# Minibinder variants against ribosomal protein uL5

The starting design is a helical minibinder of 94 residues that rests its second and third helices against large ribosomal subunit protein uL5 from the Microgenomates group. All structures and outcomes here are computed predictions, untested by experiment.

Target sequence: MIDSNLKTRFETVYRANLLKELGLKNIFAAPKLIKIILNVGIPKTDSSAKDVETIKAELAALTGLTPKVGGAKQSIAGFKIRAGDPVGVSVTLRGIKMFDFLDKLCRIVLPQVKDFRGVKNTAFDGHGNYTLGLSEQIIFPEIDYAKTEKIHGLEIVIVTSSRSDEHARALLKILGLPFAKVE

Starting design: SKKEIREKEKLLAQQEALLKEMKKQIKKLAKKDPALAKKFEKLRKHLKQIVKKSKERIEKEKKGEPPGYMLSVKLLKKIRQYLINIIEYIKEQQ

Structure prediction before any mutation:
């Protein structure tokens, strides 16, 4: 077996197998990964400048990219959040970094948290995009534990070219995402 | 409380034993898939540092020092389960 990265394995082997599984004849119709978005929400009680910088450093370590701090676009009355308040830190992965992250997620990170159930089949948005939540950032080996003062979650949104949840699920399954079995 | 601290110490001892078992299984995996074994060794070192730091924080808690990070029984049980799960997964890759 060639010890190749996930992008190469997709392009040389998995894409063809996916086309056969889905009954597609046109390679341009094949579902593919577009981007992966990592997001960490900033609760109002934890929005100090130091906490925001720590989260930025963690996401930068995970991705090799500079994260962006997102502000609230409008006030949300019940939560006392004002427009412009920091509400999240995010980074978008494309290309080889996207595939490398997905491979690490599926092969190193998810086996720590996977039980008999796998990841949810129902987290697709109806447009071929999948959202996965992780409760503790420390399961990633890139996180500097010595600098970690708080445990927080991480949201992972996988954006695909597919308009079909069925095709997107098949794509993610062949890439290694361990979906729960339906009984 | 003293009961909660004793439970945390028991969980940490279990985590240390699991780290030793993880190291053993990674060594076996390296004979079949050395690239994957290298990735799991990086993860093992990461988890070992978490366990080490957790022990230091419990020693501070015993002295009444409030560290900035609150180590809970629930989190320690999760880390133990992560170790159990990853050991099982590594065995499946052999």
């Amino acid at each position: 077996m060639i010890d190749s990265n996930l992008k190469t394995r997709f392009e040389t082997v998995y894409r063809a197998n996916l086309l056969k599984e889905l009954g597609l004849k046109n390679i341009f119709a094949a579902p593919k990964l577009i981007k992966i978005i990592l997001n960490v929400g900033i609760p109002k009680t934890d929005s100090s400048a130091k906490d925001v910088e720590t989260i930025k450093a963690e996401l930068a370590a995970l991705t090799g990219l500079t994260p962006k701090v997102g502000g609230a676009k409008q006030s949300i009355a019940g939560f006392k959040i004002r427009a412009g308040d920091p509400v999240g830190v995010s980074v978008t992965l494309r290309g080889i970094k996207m595939f490398d992250f997905l491979d690490k997620l599926c092969r190193i990170v998810l086996p720590q948290v996977k039980d008999f159930r796998g990841v949810k089949n129902t987290a697709f948005d109806g447009h071929g995009n999948y959202t996965l939540g992780l409760s503790e950032q420390i399961i990633f080996p890139e996180i500097d534990y010595a600098k970690t003062e708080k445990i927080h979650g991480l949201e992972i949104v996988i954006v695909t070219s597919s308009r079909s949840d069925e095709h997107a699920r098949a794509l993610l399954k062949i890439l290694g995402l361990p979906f729960a079995k339906v009984e | 409380s003293k009961k909660e601290i004793r439970e945390k110490e028991k969980l940490l001892a279990q985590q240390e034993a699991l780290l030793k078992e993880m190291k053993k299984q990674i060594k076996k995996l390296a004979k079949k898939d050395p690239a994957l074994a290298k990735k799991f060794e990086k993860l093992r070192k990461h988890l070992k540092q978490i366990v080490k730091k957790s022990k230091e924080r419990i020693e501070k808690e015993k002295k009444g020092e409030p560290p900035g990070y609150m180590l809970s029984v629930k989190l320690l049980k999760k880390i133990r389960q992560y170790l159990i799960n990853i050991i099982e997964y590594i065995k499946e890759q052999q």

Along binder helix 2, Lys39 pairs with target Asp103, Phe40 and Leu43 lie against target Ile108, and His46 hydrogen-bonds to the target backbone at Ile138 and Phe140. Binder Ile50 and Lys53 then meet target Tyr145. From helix 3, Lys78 and Tyr82 engage target Glu136, while Asn85, Ile86 and Tyr89 gather around target Pro111 and Gln112. Tyr69, in the binder's connecting loop, reaches target Glu149 and Ile151.

Each step makes a mutation in the parent sequence, meaning the best design so far, and is judged against it.

## 1. I50K

I50K is predicted to bind far worse. In the parent sequence, Ile50 on helix 2 sits against target Ile138 and Tyr145; with lysine there, the binder has no reliably modelled placement. A charged group is probably costly between these largely nonpolar side chains.

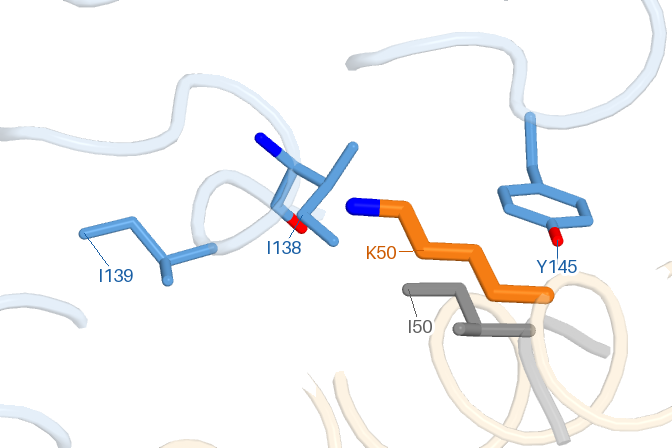
I50K laid onto the parent's pose, with the old side chain in gray, the new one in orange, and target Ile138, Ile139 and Tyr145 in blue. Only one of the repeated predictions is pictured each time, with dashes for its possible hydrogen bonds; the discussion ignores those that don't recur across predictions.

## 2. L75R

With L75R, the modelled interaction gets much weaker. Leu75 on binder helix 3 only grazes target Glu136 and Ile151, yet the arginine variant cannot be placed with confidence. Such light contacts do not explain so large a loss.

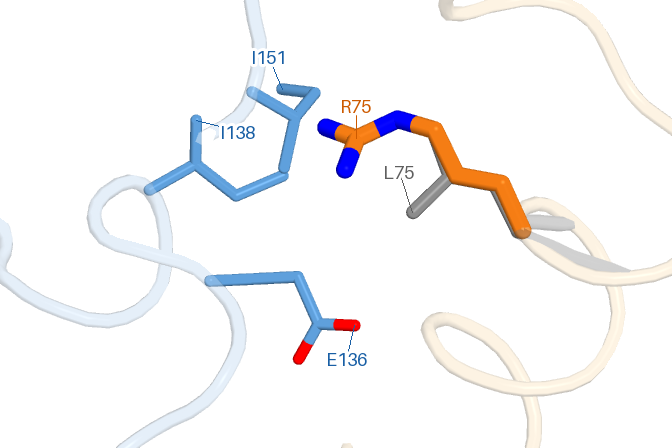
L75R superimposed on the parent's pose, near target Glu136, Ile138 and Ile151.

## 3. Y82I

Y82I is predicted to diminish binding sharply. Tyr82 on helix 3 lies against target Gln112 and Ile139 and hydrogen-bonds to Glu136, whereas the variant's position on the target is uncertain. Short, branched isoleucine plausibly lacks the reach to span these residues.

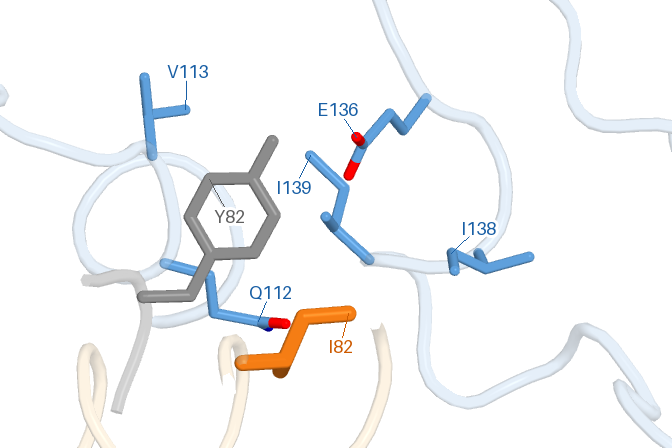
Y82I among target Gln112, Val113, Glu136, Ile138 and Ile139.

## 4. I50W

Predicted binding is far worse with I50W. The fit of binder Ile50 against target Ile138 and Tyr145 gives way to a complex with no dependable arrangement. Tryptophan is hydrophobic but bulky, so this result and the lysine one suggest that both size and nonpolar character matter here.

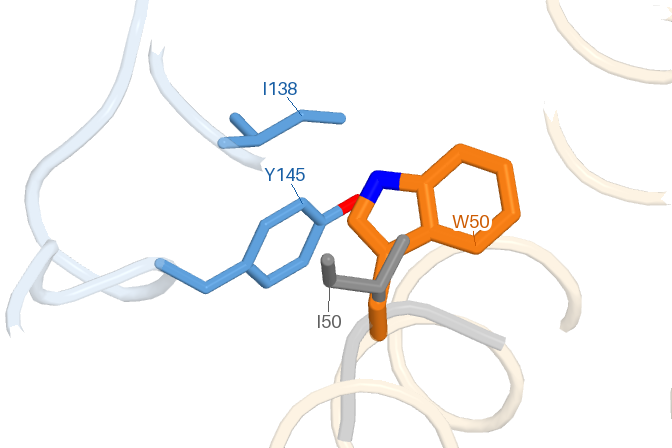
I50W overlaid on the parent's pose, beside target Ile138 and Tyr145.

## 5. K42W

K42W greatly weakens the modelled interaction, and the starting design remains the parent sequence. Lys42 on helix 2 makes only glancing contact with target Pro141, and the tryptophan variant finds no convincing placement. A flexible, charged side chain may suit the neighbourhood of target Glu142 better, but the contacts leave the cause open.

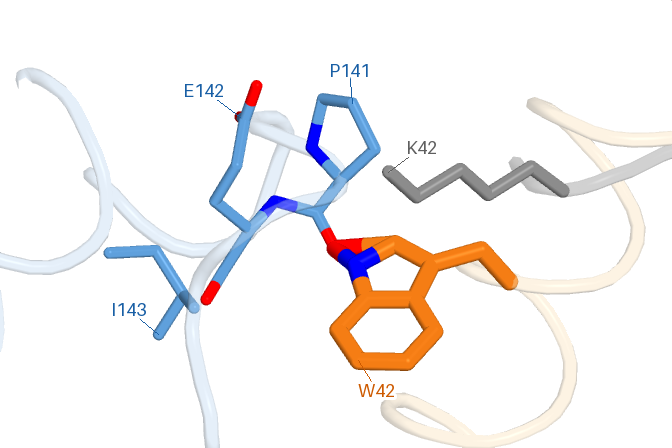
K42W next to target Pro141, Glu142 and Ile143.

## 6. I86S

I86S is predicted to boost binding and is carried forward. Ile86 on helix 3 presses against target Pro111 and Gln112, which the smaller serine hardly reaches. No new contact accounts for the gain. One possibility is that a small polar residue relieves crowding beside the target's glutamine.

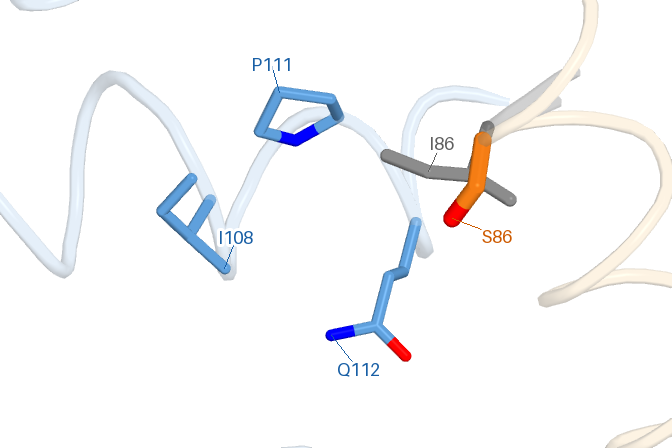
I86S facing target Ile108, Pro111 and Gln112.

## 7. N85Y

The N85Y variant is predicted to bind worse and is set aside. Asn85 on helix 3 hydrogen-bonds to target Asp115 and to the backbone of target Gln112. Tyrosine rests against target Gln112 and Val113 but makes neither bond, suggesting that the compact amide's polar contacts are worth more than extra surface.

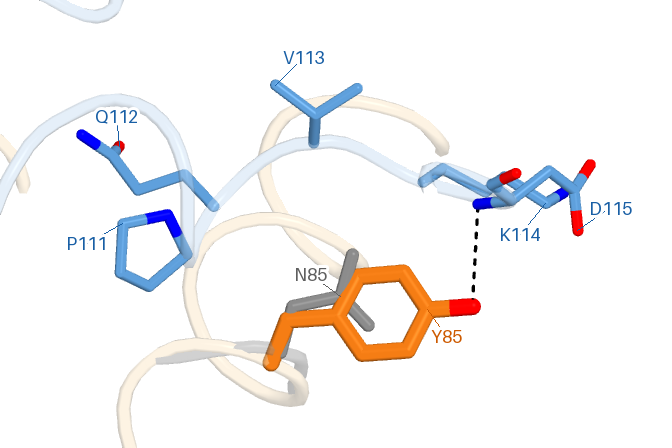
N85Y alongside the target stretch from Pro111 to Asp115.

## 8. L47Y

The modelled interaction gets stronger with L47Y, which joins the parent sequence. Leu47 on helix 2 scarcely reaches target Gln112, while tyrosine both lies against it and hydrogen-bonds to it. Binder Ile79 also gains contact with target Ile138. A longer side chain with a polar tip seems well matched to the glutamine's amide.

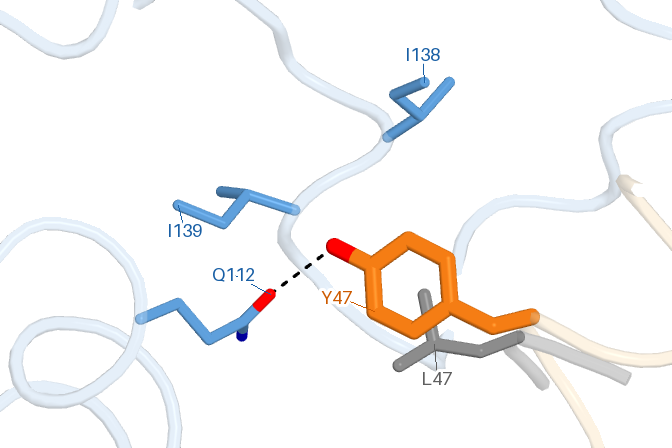
L47Y with target Gln112, Ile138 and Ile139.

## 9. K53I

K53I is predicted to bind better and is kept. Lys53 on helix 2 leans on target Tyr145; isoleucine covers both Tyr145 and Ala146. Elsewhere, binder Leu71 gains contact with target Tyr145 and Ile151, and binder Leu75 with target Glu136, while binder Arg57 stops packing against Tyr145. The benefit probably comes from a snugger nonpolar fit around the target's aromatic ring.

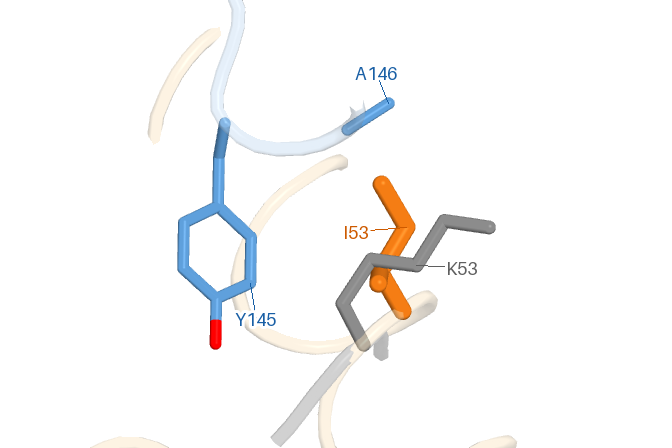
K53I beside target Tyr145 and Ala146.

## 10. L36V

L36V leaves predicted binding about the same and is not adopted. Leu36 on helix 2 rests against target Arg107, which the shorter valine only brushes. This contact near the end of the interface appears to contribute little.

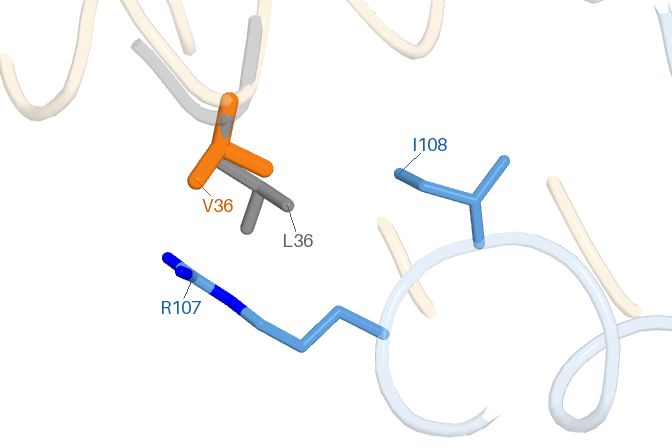
L36V near target Arg107 and Ile108.

## 11. D33Y

With D33Y, the modelled interaction is essentially unchanged. Asp33, in a binder loop, forms a salt bridge with target Arg107. Tyrosine instead lies against target Ile2 and Asp3, and the backbones of binder Ala35 and Leu36 gain hydrogen bonds to Asp3. Binder Arg57 loses its hydrogen bond to target Tyr145. The gains and losses may cancel, and aspartate stays.

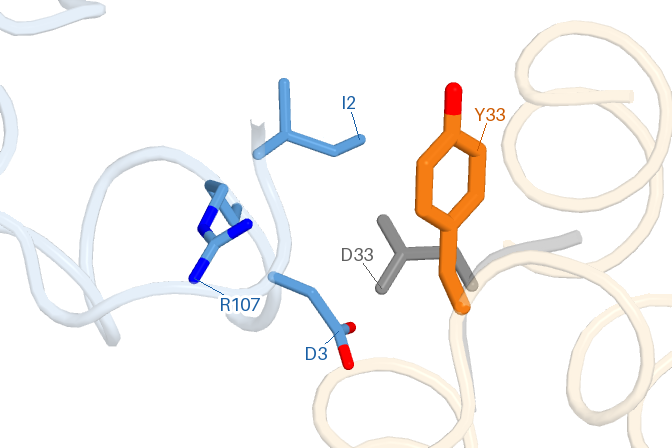
D33Y with target Ile2, Asp3 and Arg107.

## 12. K39N

K39N is predicted to bind about as well as the parent sequence, which is retained. Lys39 on helix 2 touches target Ile108 and forms a salt bridge with Asp103, but also sits near the positive Arg107. Asparagine keeps only the Ile108 contact. The links from binder Lys42 to target Glu142 and from binder Arg57 to target Tyr145 also disappear. Relief of charge repulsion may offset these losses.

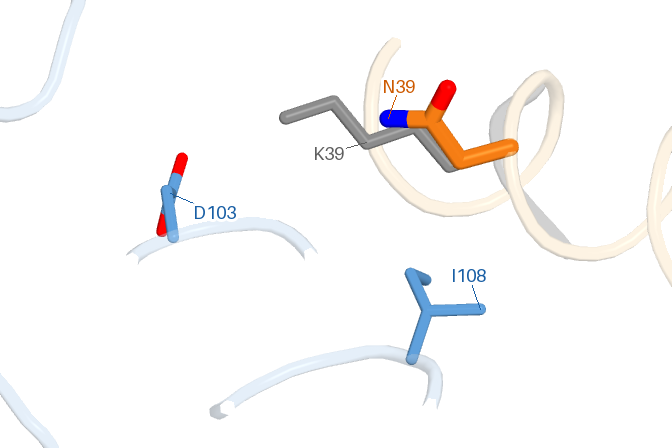
K39N beside target Asp103 and Ile108.

## 13. Y82R

Y82R makes little difference to predicted binding and is not kept. Binder Tyr82 now contacts target Gln112, Val113 and Ile139 and hydrogen-bonds to Glu136. Arginine still reaches Gln112 and Ile139 and forms a salt bridge with Glu136, although binder Arg57, Leu71 and Lys78 lose some contact with the target. Its long side chain apparently stands in for the ring.

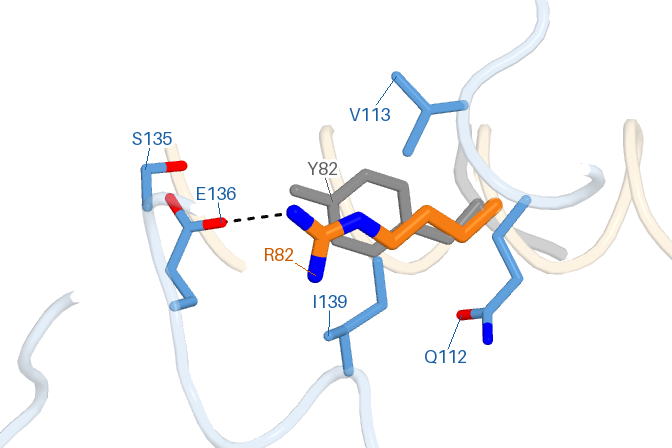
Y82R among target Gln112, Val113, Ser135, Glu136 and Ile139.

## 14. Y82F

The modelled interaction holds steady with Y82F, so tyrosine remains. Phenylalanine preserves the packing against target Gln112 and Ile139 but gives up the Val113 contact and the hydrogen bond to Glu136. Reach therefore seems more important here than the hydroxyl, with the caveat that the shorter isoleucine was tried in an earlier parent sequence.

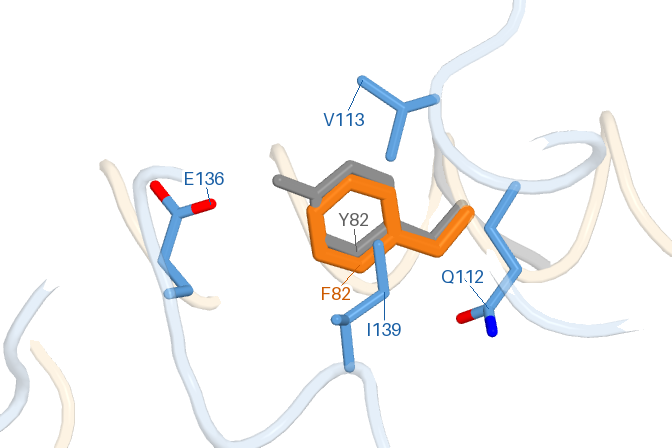
Y82F with target Gln112, Val113, Glu136 and Ile139.

## 15. K39I

K39I is predicted to diminish binding and is dropped. Like asparagine, isoleucine keeps contact with target Ile108 and loses the salt bridges to target Asp103 and, through binder Lys42, to Glu142, so those losses alone cannot explain the result. This time binder Asp33 and Leu36 also let go of target Arg107, while binder Arg57 gains contacts with target Tyr145 and Thr148. A branched hydrophobic residue may unsettle this charged end of the interface.

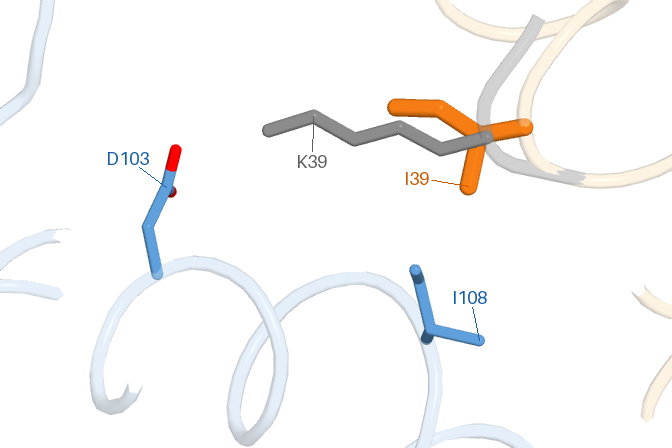
K39I next to target Asp103 and Ile108.

## 16. L75R

In the current parent sequence, L75R has no clear effect on predicted binding and is not adopted. Binder Leu75 now sits against target Glu136 and Ile151; arginine keeps the Ile151 contact and forms a salt bridge with Glu136. The binder's loop contacts shift: Met70 settles against target Tyr145 and Ile151, and Tyr69 trades packing against target Tyr145 and Glu149 for a hydrogen bond to the Ile151 backbone. Binder Arg57 loses its bond to Tyr145.

The contrast with step 2 suggests that the mutations kept since then make the interface more tolerant, though none can be singled out.

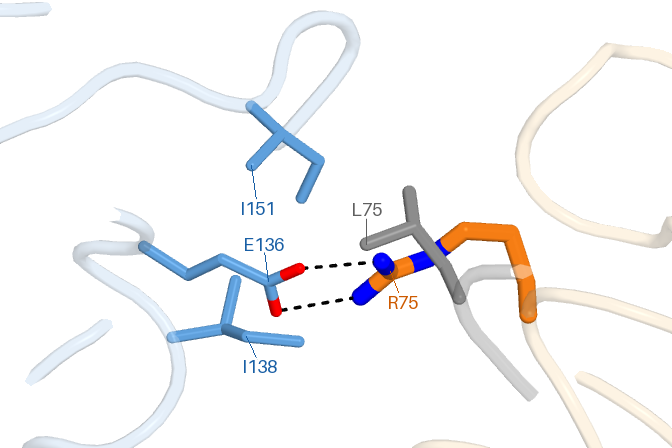
L75R beside target Glu136, Ile138 and Ile151.

## 17. Q49N

Predicted binding stays level with Q49N, and glutamine is retained. Gln49 on helix 2 just skims target Asp144, and the shorter asparagine has no consistent partner. Elsewhere, binder Glu92 gains a salt bridge with target Lys114, and binder Arg57 loses its hydrogen bond to target Tyr145. Position 49 appears peripheral.

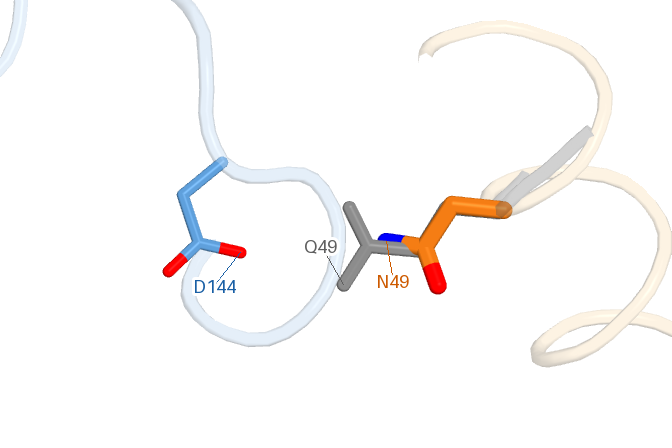
Q49N near target Asp144.

## 18. L71M

L71M is predicted to bind much like the parent sequence and is not carried forward. Leu71, in the binder's loop, contacts target Tyr145 and Ile151. Methionine keeps only Tyr145, while binder Asn85 gains a hydrogen bond to the backbone of target Lys114. Either hydrophobic side chain seems adequate beside the ring.

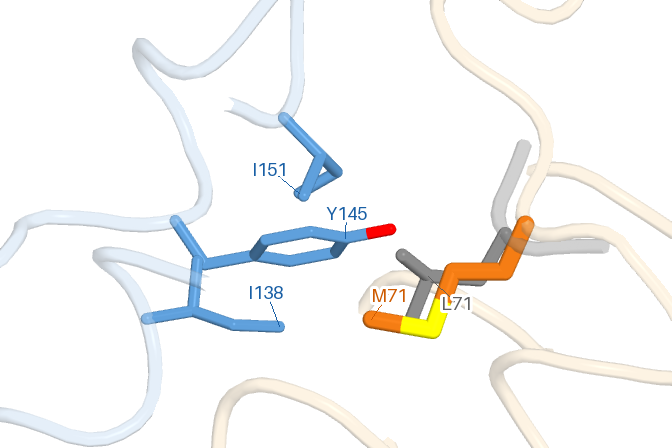
L71M with target Ile138, Tyr145 and Ile151.

## The best design

The best design carries L47Y+K53I+I86S. It is predicted to bind far better than the starting design, and its interface is modelled with confidence.

Final sequence: SKKEIREKEKLLAQQEALLKEMKKQIKKLAKKDPALAKKFEKLRKHYKQIVKISKERIEKEKKGEPPGYMLSVKLLKKIRQYLINSIEYIKEQQ

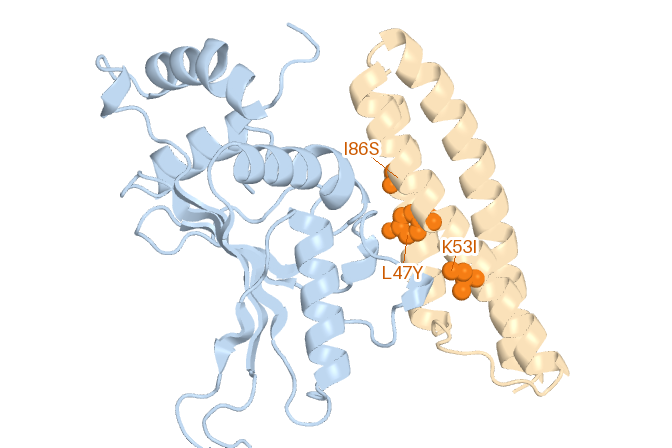
The whole final complex, with the target in pale blue, the binder in pale orange, and the side chains of L47Y+K53I+I86S as orange spheres.

## What this target wants from a binder

The predictions favor medium-sized hydrophobic side chains around target Tyr145 and Ala146: isoleucine at binder positions 50 and 53, with leucine or methionine at 71. Around target Gln112 they favor a more polar set, with a hydrogen-bonding tyrosine at binder position 47, asparagine at 85 and a small serine at 86. Binder position 82 appears to need enough reach to meet target Gln112 and Ile139, which tyrosine, phenylalanine and arginine all provide. Binder Leu43 and His46 sit centrally in the modelled interface, but no step tests them.

The predictions argue against lysine or tryptophan at binder position 50, isoleucine at 39 or 82, tryptophan at 42 and tyrosine at 85. Arginine at 75 is harmful or neutral depending on the rest of the sequence, and new salt bridges to target Glu136 bring no predicted gain. Binder positions 33, 36 and 49 tolerate the substitutions tried, without any expected benefit.